User: What is the target, and where does the binder sit?

Reply: It is a CheY-like chemotaxis protein from Roseobacteraceae. The binder, a nanobody, is modelled against a largely helical surface and its neighboring loops. All structures and binding effects here are inferred by computation, not observed.

User: Here are the sequences, each numbered sequentially rather than by an antibody scheme.

Target: MSEGAFKIFIADDNQEFANFCAEVARKEGWIPTVCCDGLELLRSLEGEEDPVLIICDLNMPHLDGIAVAQALPEKTSARRIRFITGGAEANALAARLIADARDLAVGRFLLKPISVAHLREILEFERAALSKLTS

Starting nanobody: DVQLQESGGGSVQAGGSLTLSCTASGLNVSESAMGWYRQAPGKERELIATIIFERFIIYKDSVQGRFIITRDNTGDNTKSTVTLQMNRLKPEDTAVYYCNTIDVYDYEETWGQGTRVTVSS

Computed backbone of the complex, before any changes:
């Protein structure tokens, strides 16, 4: 139901990590969808008109996070994007700048490993940001 | 210390072209992004074009196909020049254009003083 619950899409080929993020998100009142790569992420977003948060790993098989930043459609719905990586690098900067250049709402990247407490903080911040987009 | 020297800019009629240049010194070329942001009156500063070393070239969608950014690095990895060729300029391209460098590891930024570009109809 869309009654105050927001959707989150988690794209990461590390299934254990993706499931961890989804379980934390579910306990925090989000509706999670886990995607194993960027291609599955884009397919899952097809036709999605509700506001969403996307947490997208940079290094994935088939369609990586940079390719996701290039392929996401503009202005189809309210979207917030956080890229996640194991370390700062040119790819992380590139993904952020590509999304920014396309006027996508992208925040600073997240570093692995991420604690339950830190992920909860991110989810609360992003919920507030998405709530303003739906008012 | 990264130091930036900007040049170019000025006024043209719609449809015209201008070239901006920015030379950065004191940076680690292989670990930097260089490019331009712009700020029009009453608007927030926005990314226009950037090159991360020689690996990624990124354009704002509204200038894709009209603007061309290139980067020329010295062989000693300490100096870099980026050039922005702006073609088929439109009145909405009027802004102050700022050269910017970003270190890819700590995201420290250095900004130029800005170069005014005016496109009249």

What happens with the nanobody mutations A33V and I58L?

Reply: A33 in CDR1 grazes the target's L93, and I58 in CDR2 rests on its L97 and I98. Predicted affinity decreases sharply, and the variant has no reliable pose. Both mutations preserve hydrophobicity, so shape may be the problem. The starting nanobody remains the working design.

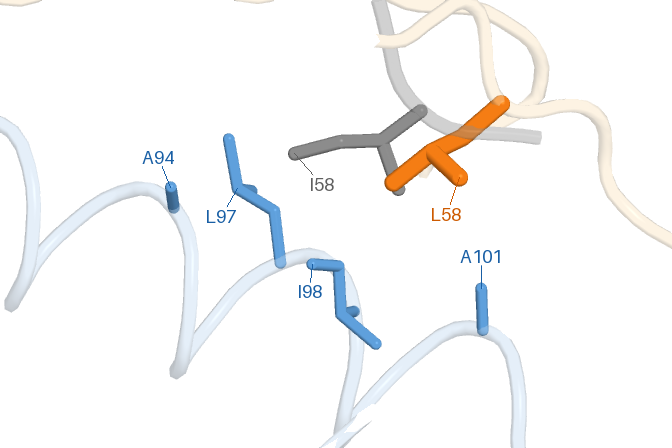
I58L near target A94, L97, I98 and A101, with the old side chain gray, the new one orange and target residues blue. The close-ups each come from a single predicted structure, whose polar contacts are dashed; only those that persist from model to model count as bonds in the text.

User: And A33V with F56Y?

Reply: F56 in CDR2 lies against target I66 and A94. The pair is predicted to weaken binding, and placement is again uncertain. A33V is common to both variants, which casts suspicion on branched valine there without isolating it.

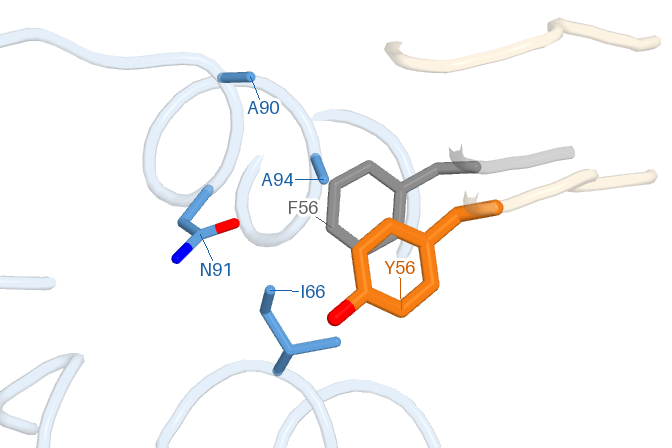
F56Y, laid onto the earlier pose, near target I66, A90, N91 and A94.

User: What about I58L with Y107S?

Reply: Y107 in CDR3 touches target L93, R96 and F109 and hydrogen-bonds to the L93 backbone. This variant ranks worse. L58 keeps isoleucine's partners, while S107 only brushes target R108 and F109. Elsewhere, binder Y37 and D106 gain hydrogen bonds, but F56 leaves target I66 and binder E46 approaches the like-charged target D103. The losses may outweigh the gains.

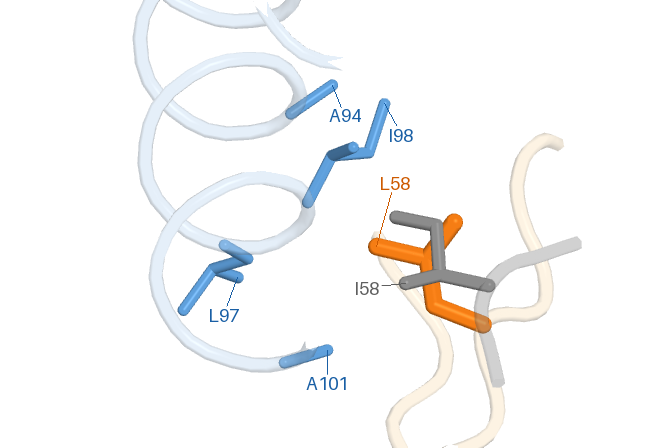
I58L beside target A94, L97, I98 and A101.

User: How do I52T and F56Y fare?

Reply: I52 in CDR2 covers target L93 and A94, adjoining the patch under F56. Computed binding goes down steeply, with no dependable pose. Both mutations add a hydroxyl, which is probably costly against a nonpolar surface offering little hydrogen bonding.

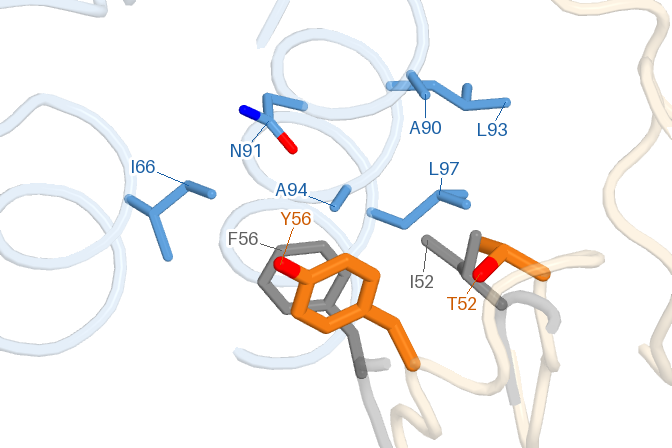
F56Y and I52T with target I66, A90, N91, L93, A94 and L97.

User: Suppose I52N is paired with R55Q.

Reply: I52 supplies that nonpolar contact, and R55 in CDR2 hydrogen-bonds to target N91. The combination is computed to be strongly unfavorable, and the complex is poorly defined. Asparagine may suit the greasy patch badly, and glutamine may lack arginine's reach.

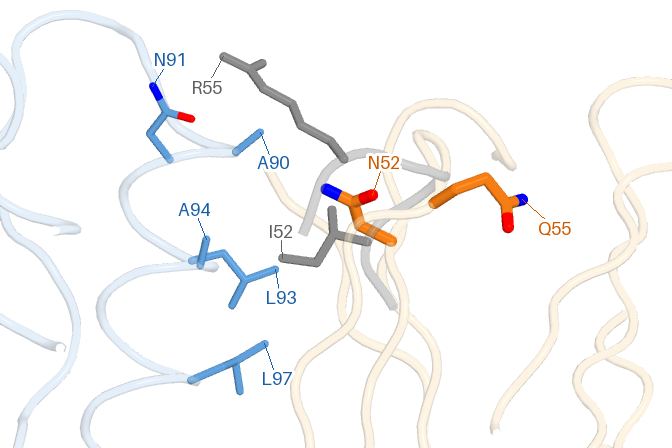
I52N and R55Q near target A90, N91, L93, A94 and L97.

User: What do F56S and Y107W do?

Reply: They replace the ring on target I66 and A94 and the ring on target L93, R96 and F109. Predicted affinity is essentially unchanged, so the working design stays. S56 has no lasting contact, and W107 lies on target R108 and F109. Binder I52 loses target L93, but binder T50 gains target L97 and binder E109 forms a salt bridge with target R96. These changes plausibly cancel, suggesting that F56 is not indispensable.

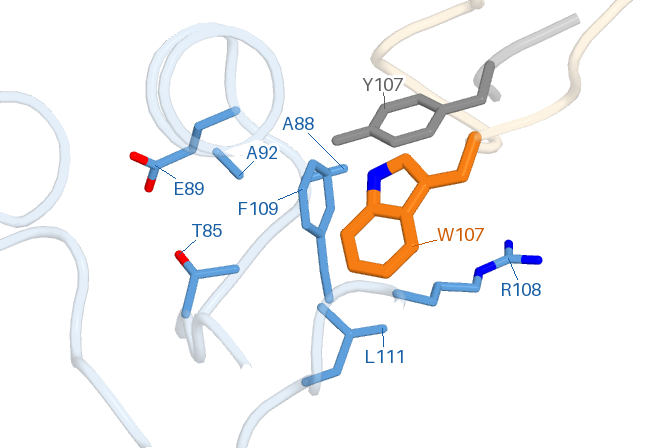
Y107W among target T85, A88, E89, A92, R108, F109 and L111.

User: And R55S with V104D?

Reply: R55 bonds to target N91, and V104 in CDR3 sits on target A90 and L93. The variant ranks far worse and cannot be placed with confidence. Aspartate would bring a negative charge to a nonpolar spot near target E89, a likely penalty, while serine may fall short of N91.

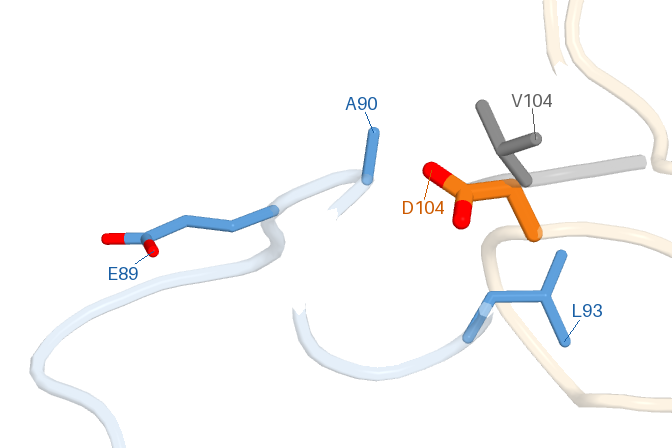
V104D beside target E89, A90 and L93.

User: How about R55W and I58R?

Reply: These alter the partner of target N91 and the side chain on target L97 and I98. They are predicted to weaken binding greatly, leaving no trustworthy pose. Burying arginine against those hydrocarbon side chains could be expensive, though the bulky tryptophan may also contribute.

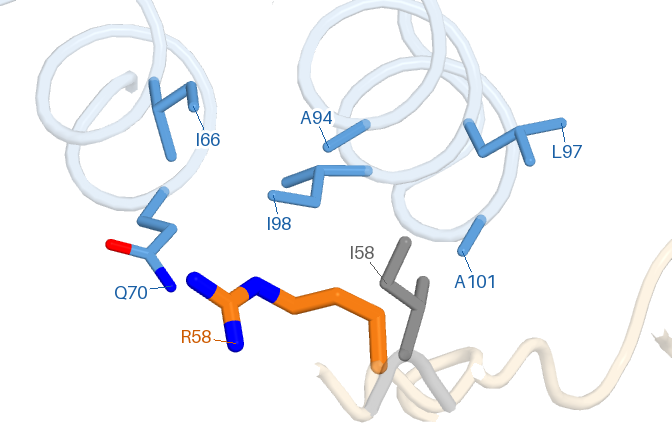
I58R, laid onto the earlier pose, with target I66, Q70, A94, L97, I98 and A101.

User: What follows from R55Y and Y59I?

Reply: R55 has its bond to target N91, whereas Y59 in CDR2 only skims target A101. Computed binding goes far down, and no clear pose emerges. Losing the N91 bond may matter, or Y59 may support the nanobody's own structure.

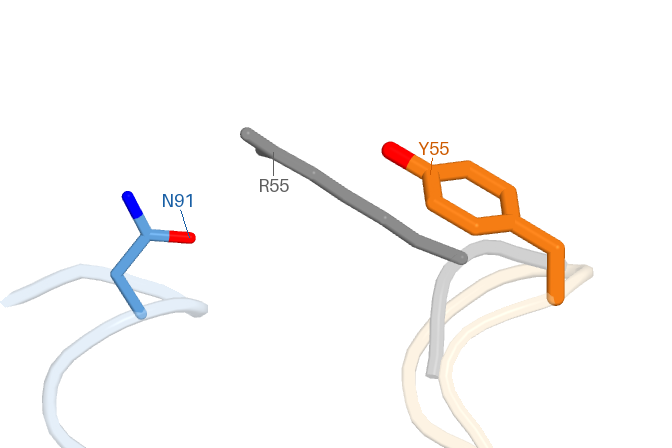
R55Y, laid onto the earlier pose, beside target N91.

User: What about E54K with Y107S?

Reply: E54 in CDR2 has no persistent target contact, and Y107 lies across target L93, R96 and F109. Predicted affinity increases greatly, and this becomes the working design. K54 also has no lasting contact, while S107 rests on target R108. In the framework, Y37 hydrogen-bonds to target D100 and L47 packs against it, although E46 nears target D103.

A smaller residue at 107 may let the nanobody settle differently, and lysine may suit the target's overall negative charge. Y107S ranks worse when paired with I58L, however, so neither mutation can take sole credit.

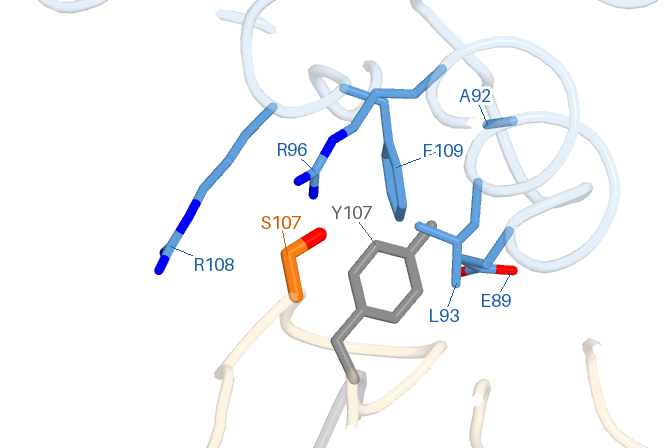
Y107S among target E89, A92, L93, R96, R108 and F109.

User: From there, what do Y59N and S107H do?

Reply: Y59 still skims target A101, and S107 touches target R108. The pair is computed to be highly unfavorable, with the binding pose unresolved. Histidine might disturb the fit of CDR3, or removing the Y59 ring might unsettle CDR2.

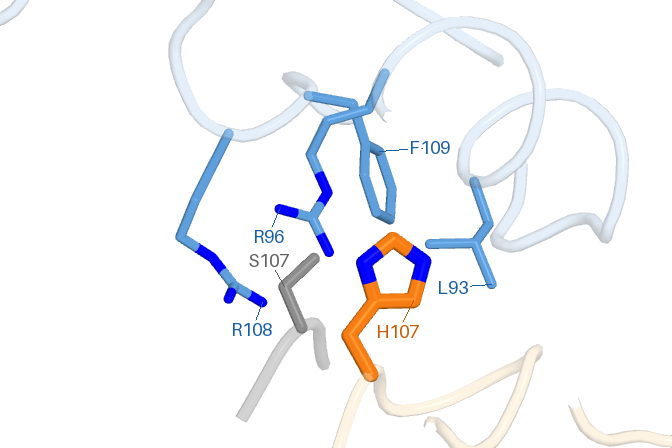
S107H near target L93, R96, R108 and F109.

User: And A33Y with I52N?

Reply: In the working design, A33 lightly touches target L93 and L97, and I52 covers both along with A94. Computed binding goes down. Y33 packs against the two leucines, but N52 loses steady contact. Binder T50 also leaves target L97 and F56 leaves target I66 and A94, while binder D106 gains a backbone hydrogen bond to target R108. The new ring apparently cannot make up for the wider loss of CDR2 packing.

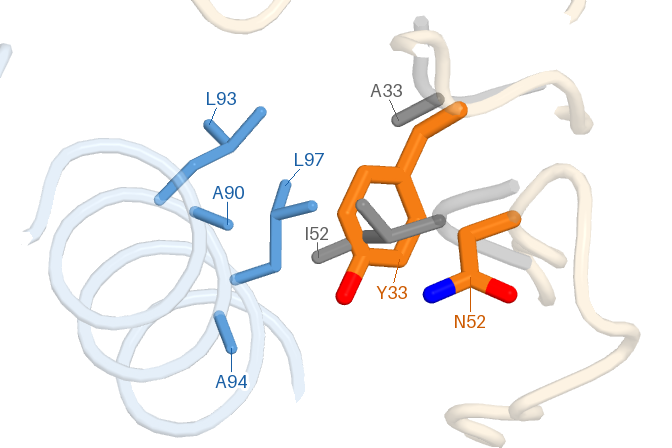
A33Y and I52N with target A90, L93, A94 and L97.

User: How do R55N and S107Y compare?

Reply: R55 bonds to target N91, and S107, on target R108, reverts to its starting tyrosine. The variant ranks much worse and lacks a convincing pose. Either shortening residue 55 or undoing the serine could be responsible.

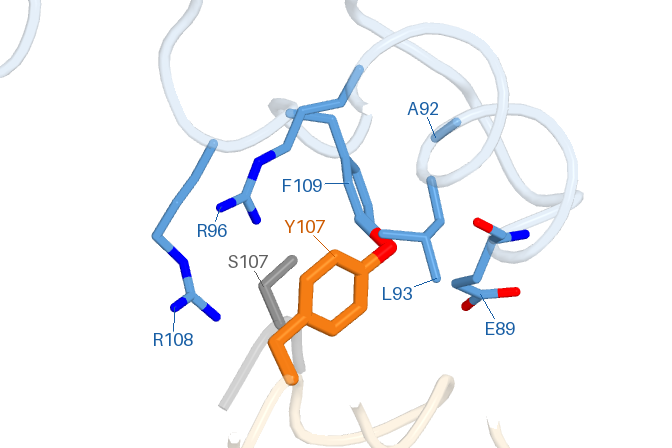
S107Y among target E89, A92, L93, R96, R108 and F109.

User: What happens with E31D and I102R?

Reply: E31 in CDR1 has no regular partner, while I102 in CDR3 contacts target L93 and L97. Predicted affinity decreases markedly, and placement is unreliable. I102R seems the likelier cause, since it would put a positive charge against two leucines and near target R96.

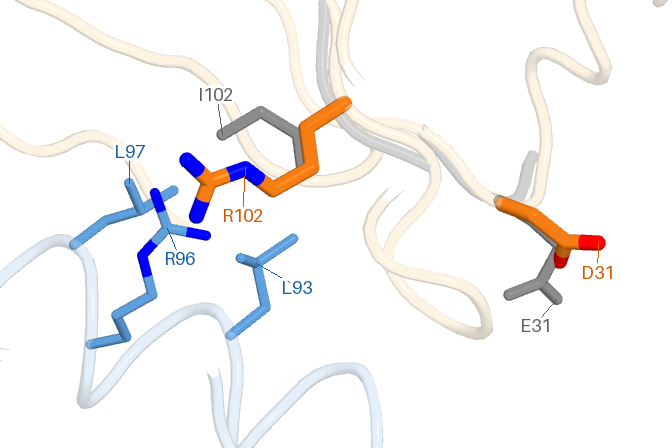
I102R and E31D, laid onto the earlier pose, with target L93, R96 and L97.

User: And I52F with Y59R?

Reply: I52 sits on target L93, A94 and L97, and Y59 just reaches target A101. Together the mutations are predicted to weaken binding severely, with no well-defined pose. Phenylalanine is nonpolar but may be too large here, although losing Y59 could equally explain the result.

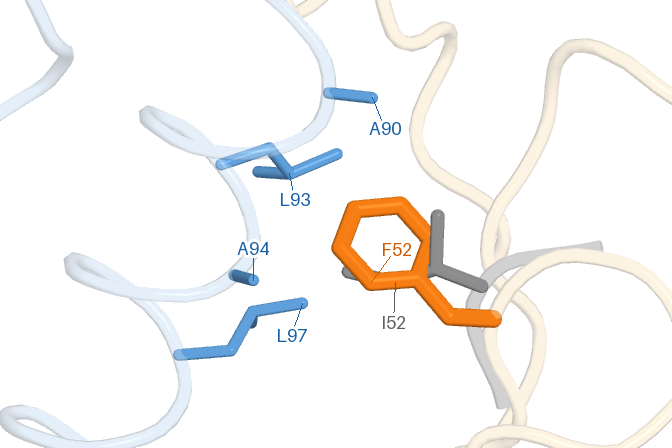
I52F beside target A90, L93, A94 and L97.

User: What about Y105Q and S107H?

Reply: In CDR3, Y105 leans on target E89 and S107 on target R108. This variant ranks far worse. Q105 only grazes target E89 and F109, while H107 packs on target L93 and F109 and hydrogen-bonds to R96. Binder Y37 and L47 both lose target D100, and E46 moves away from target D103. The local gains may come at the expense of the framework's hold.

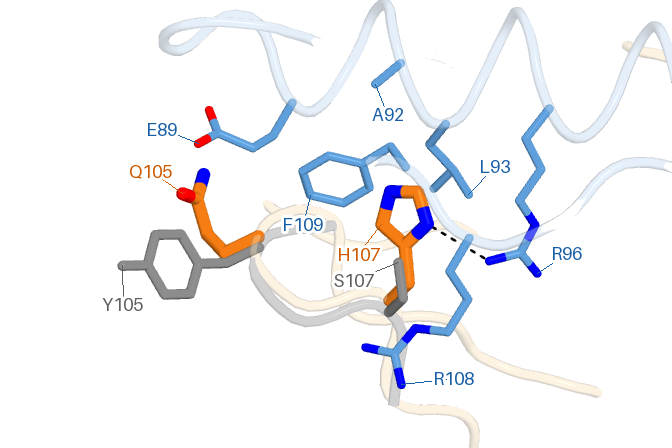
S107H and Y105Q with target E89, A92, L93, R96, R108 and F109.

User: How do D106E and E108I fare?

Reply: Both of these CDR3 residues make only glancing contact with target R108. The pair is computed to be favorable and becomes the working design. E106 forms a salt bridge with target R96, packs on L93, R108 and F109, and makes backbone-involving hydrogen bonds with the last two. I108 has no steady contact. Binder E109 switches its salt bridge from target R96 to R108, while I102 loses target L97 and S107 loses target R108. Glutamate's extra methylene plausibly provides the needed reach, though its effect is not isolated.

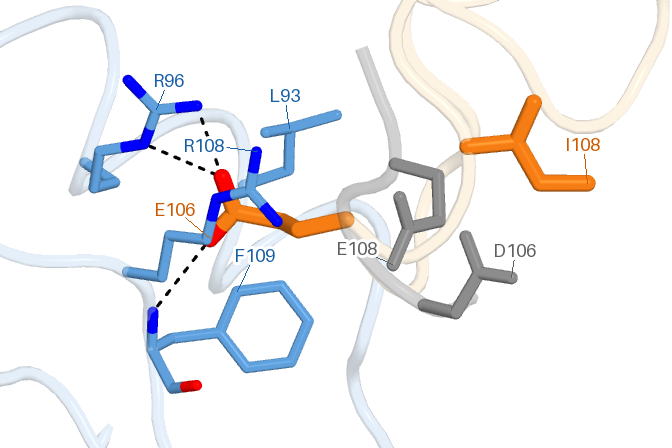
D106E and E108I near target L93, R96, R108 and F109.

User: And Y59W with E106W?

Reply: Y59 brushes target A101, and E106 holds that network around target R96, R108 and F109. Computed binding goes down heavily, and no credible pose remains. Tryptophan at 106 cannot form the salt bridge and may crowd the site, though Y59W could share the blame.

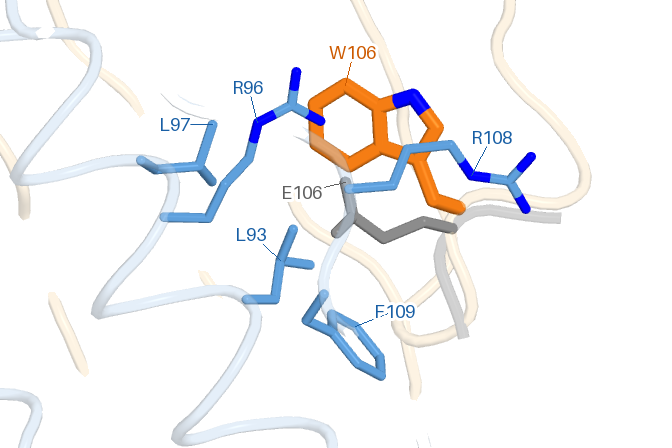
E106W among target L93, R96, L97, R108 and F109.

User: Which design is best overall, and what does this target want?

Reply: The best carries E54K, D106E, Y107S and E108I. It ranks far better than the start, with moderate confidence in its predicted interface.

Final nanobody: DVQLQESGGGSVQAGGSLTLSCTASGLNVSESAMGWYRQAPGKERELIATIIFKRFIIYKDSVQGRFIITRDNTGDNTKSTVTLQMNRLKPEDTAVYYCNTIDVYESIETWGQGTRVTVSS

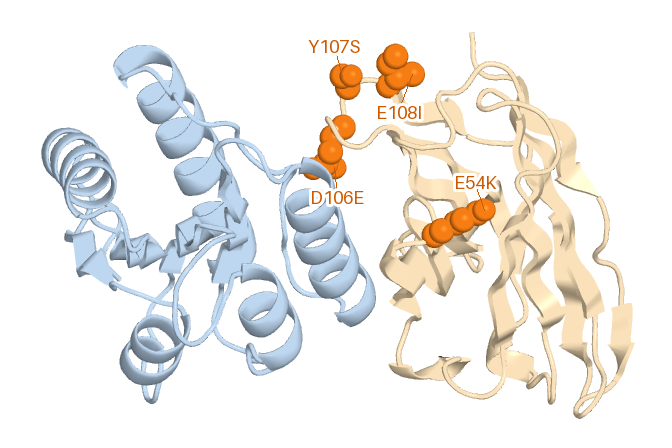
The final complex, with the target pale blue, the binder pale orange and side chains that differ from the start as orange spheres.

The predictions favor nonpolar cover for the target's helical patch of A90, L93, A94, L97 and I98, supplied mainly by binder L47, I52, F56, I58, I102 and V104. Around it, they favor matched polar partners: R55 for target N91, Y37 for target D100, K60 for target D103, and glutamates at binder 106 and 109 for target R96 and R108. The best design also has Y105 on target E89, a small serine at 107 and a lysine at 54 whose role the contacts do not explain.

They disfavor charge at binder 58, 102 and 104, polar or bulkier residues at 52, valine at 33 and tryptophan at 106. Every variant replacing R55 or Y59 ranks far worse, so both seem worth keeping. Because all mutations come in pairs, these preferences remain inferences.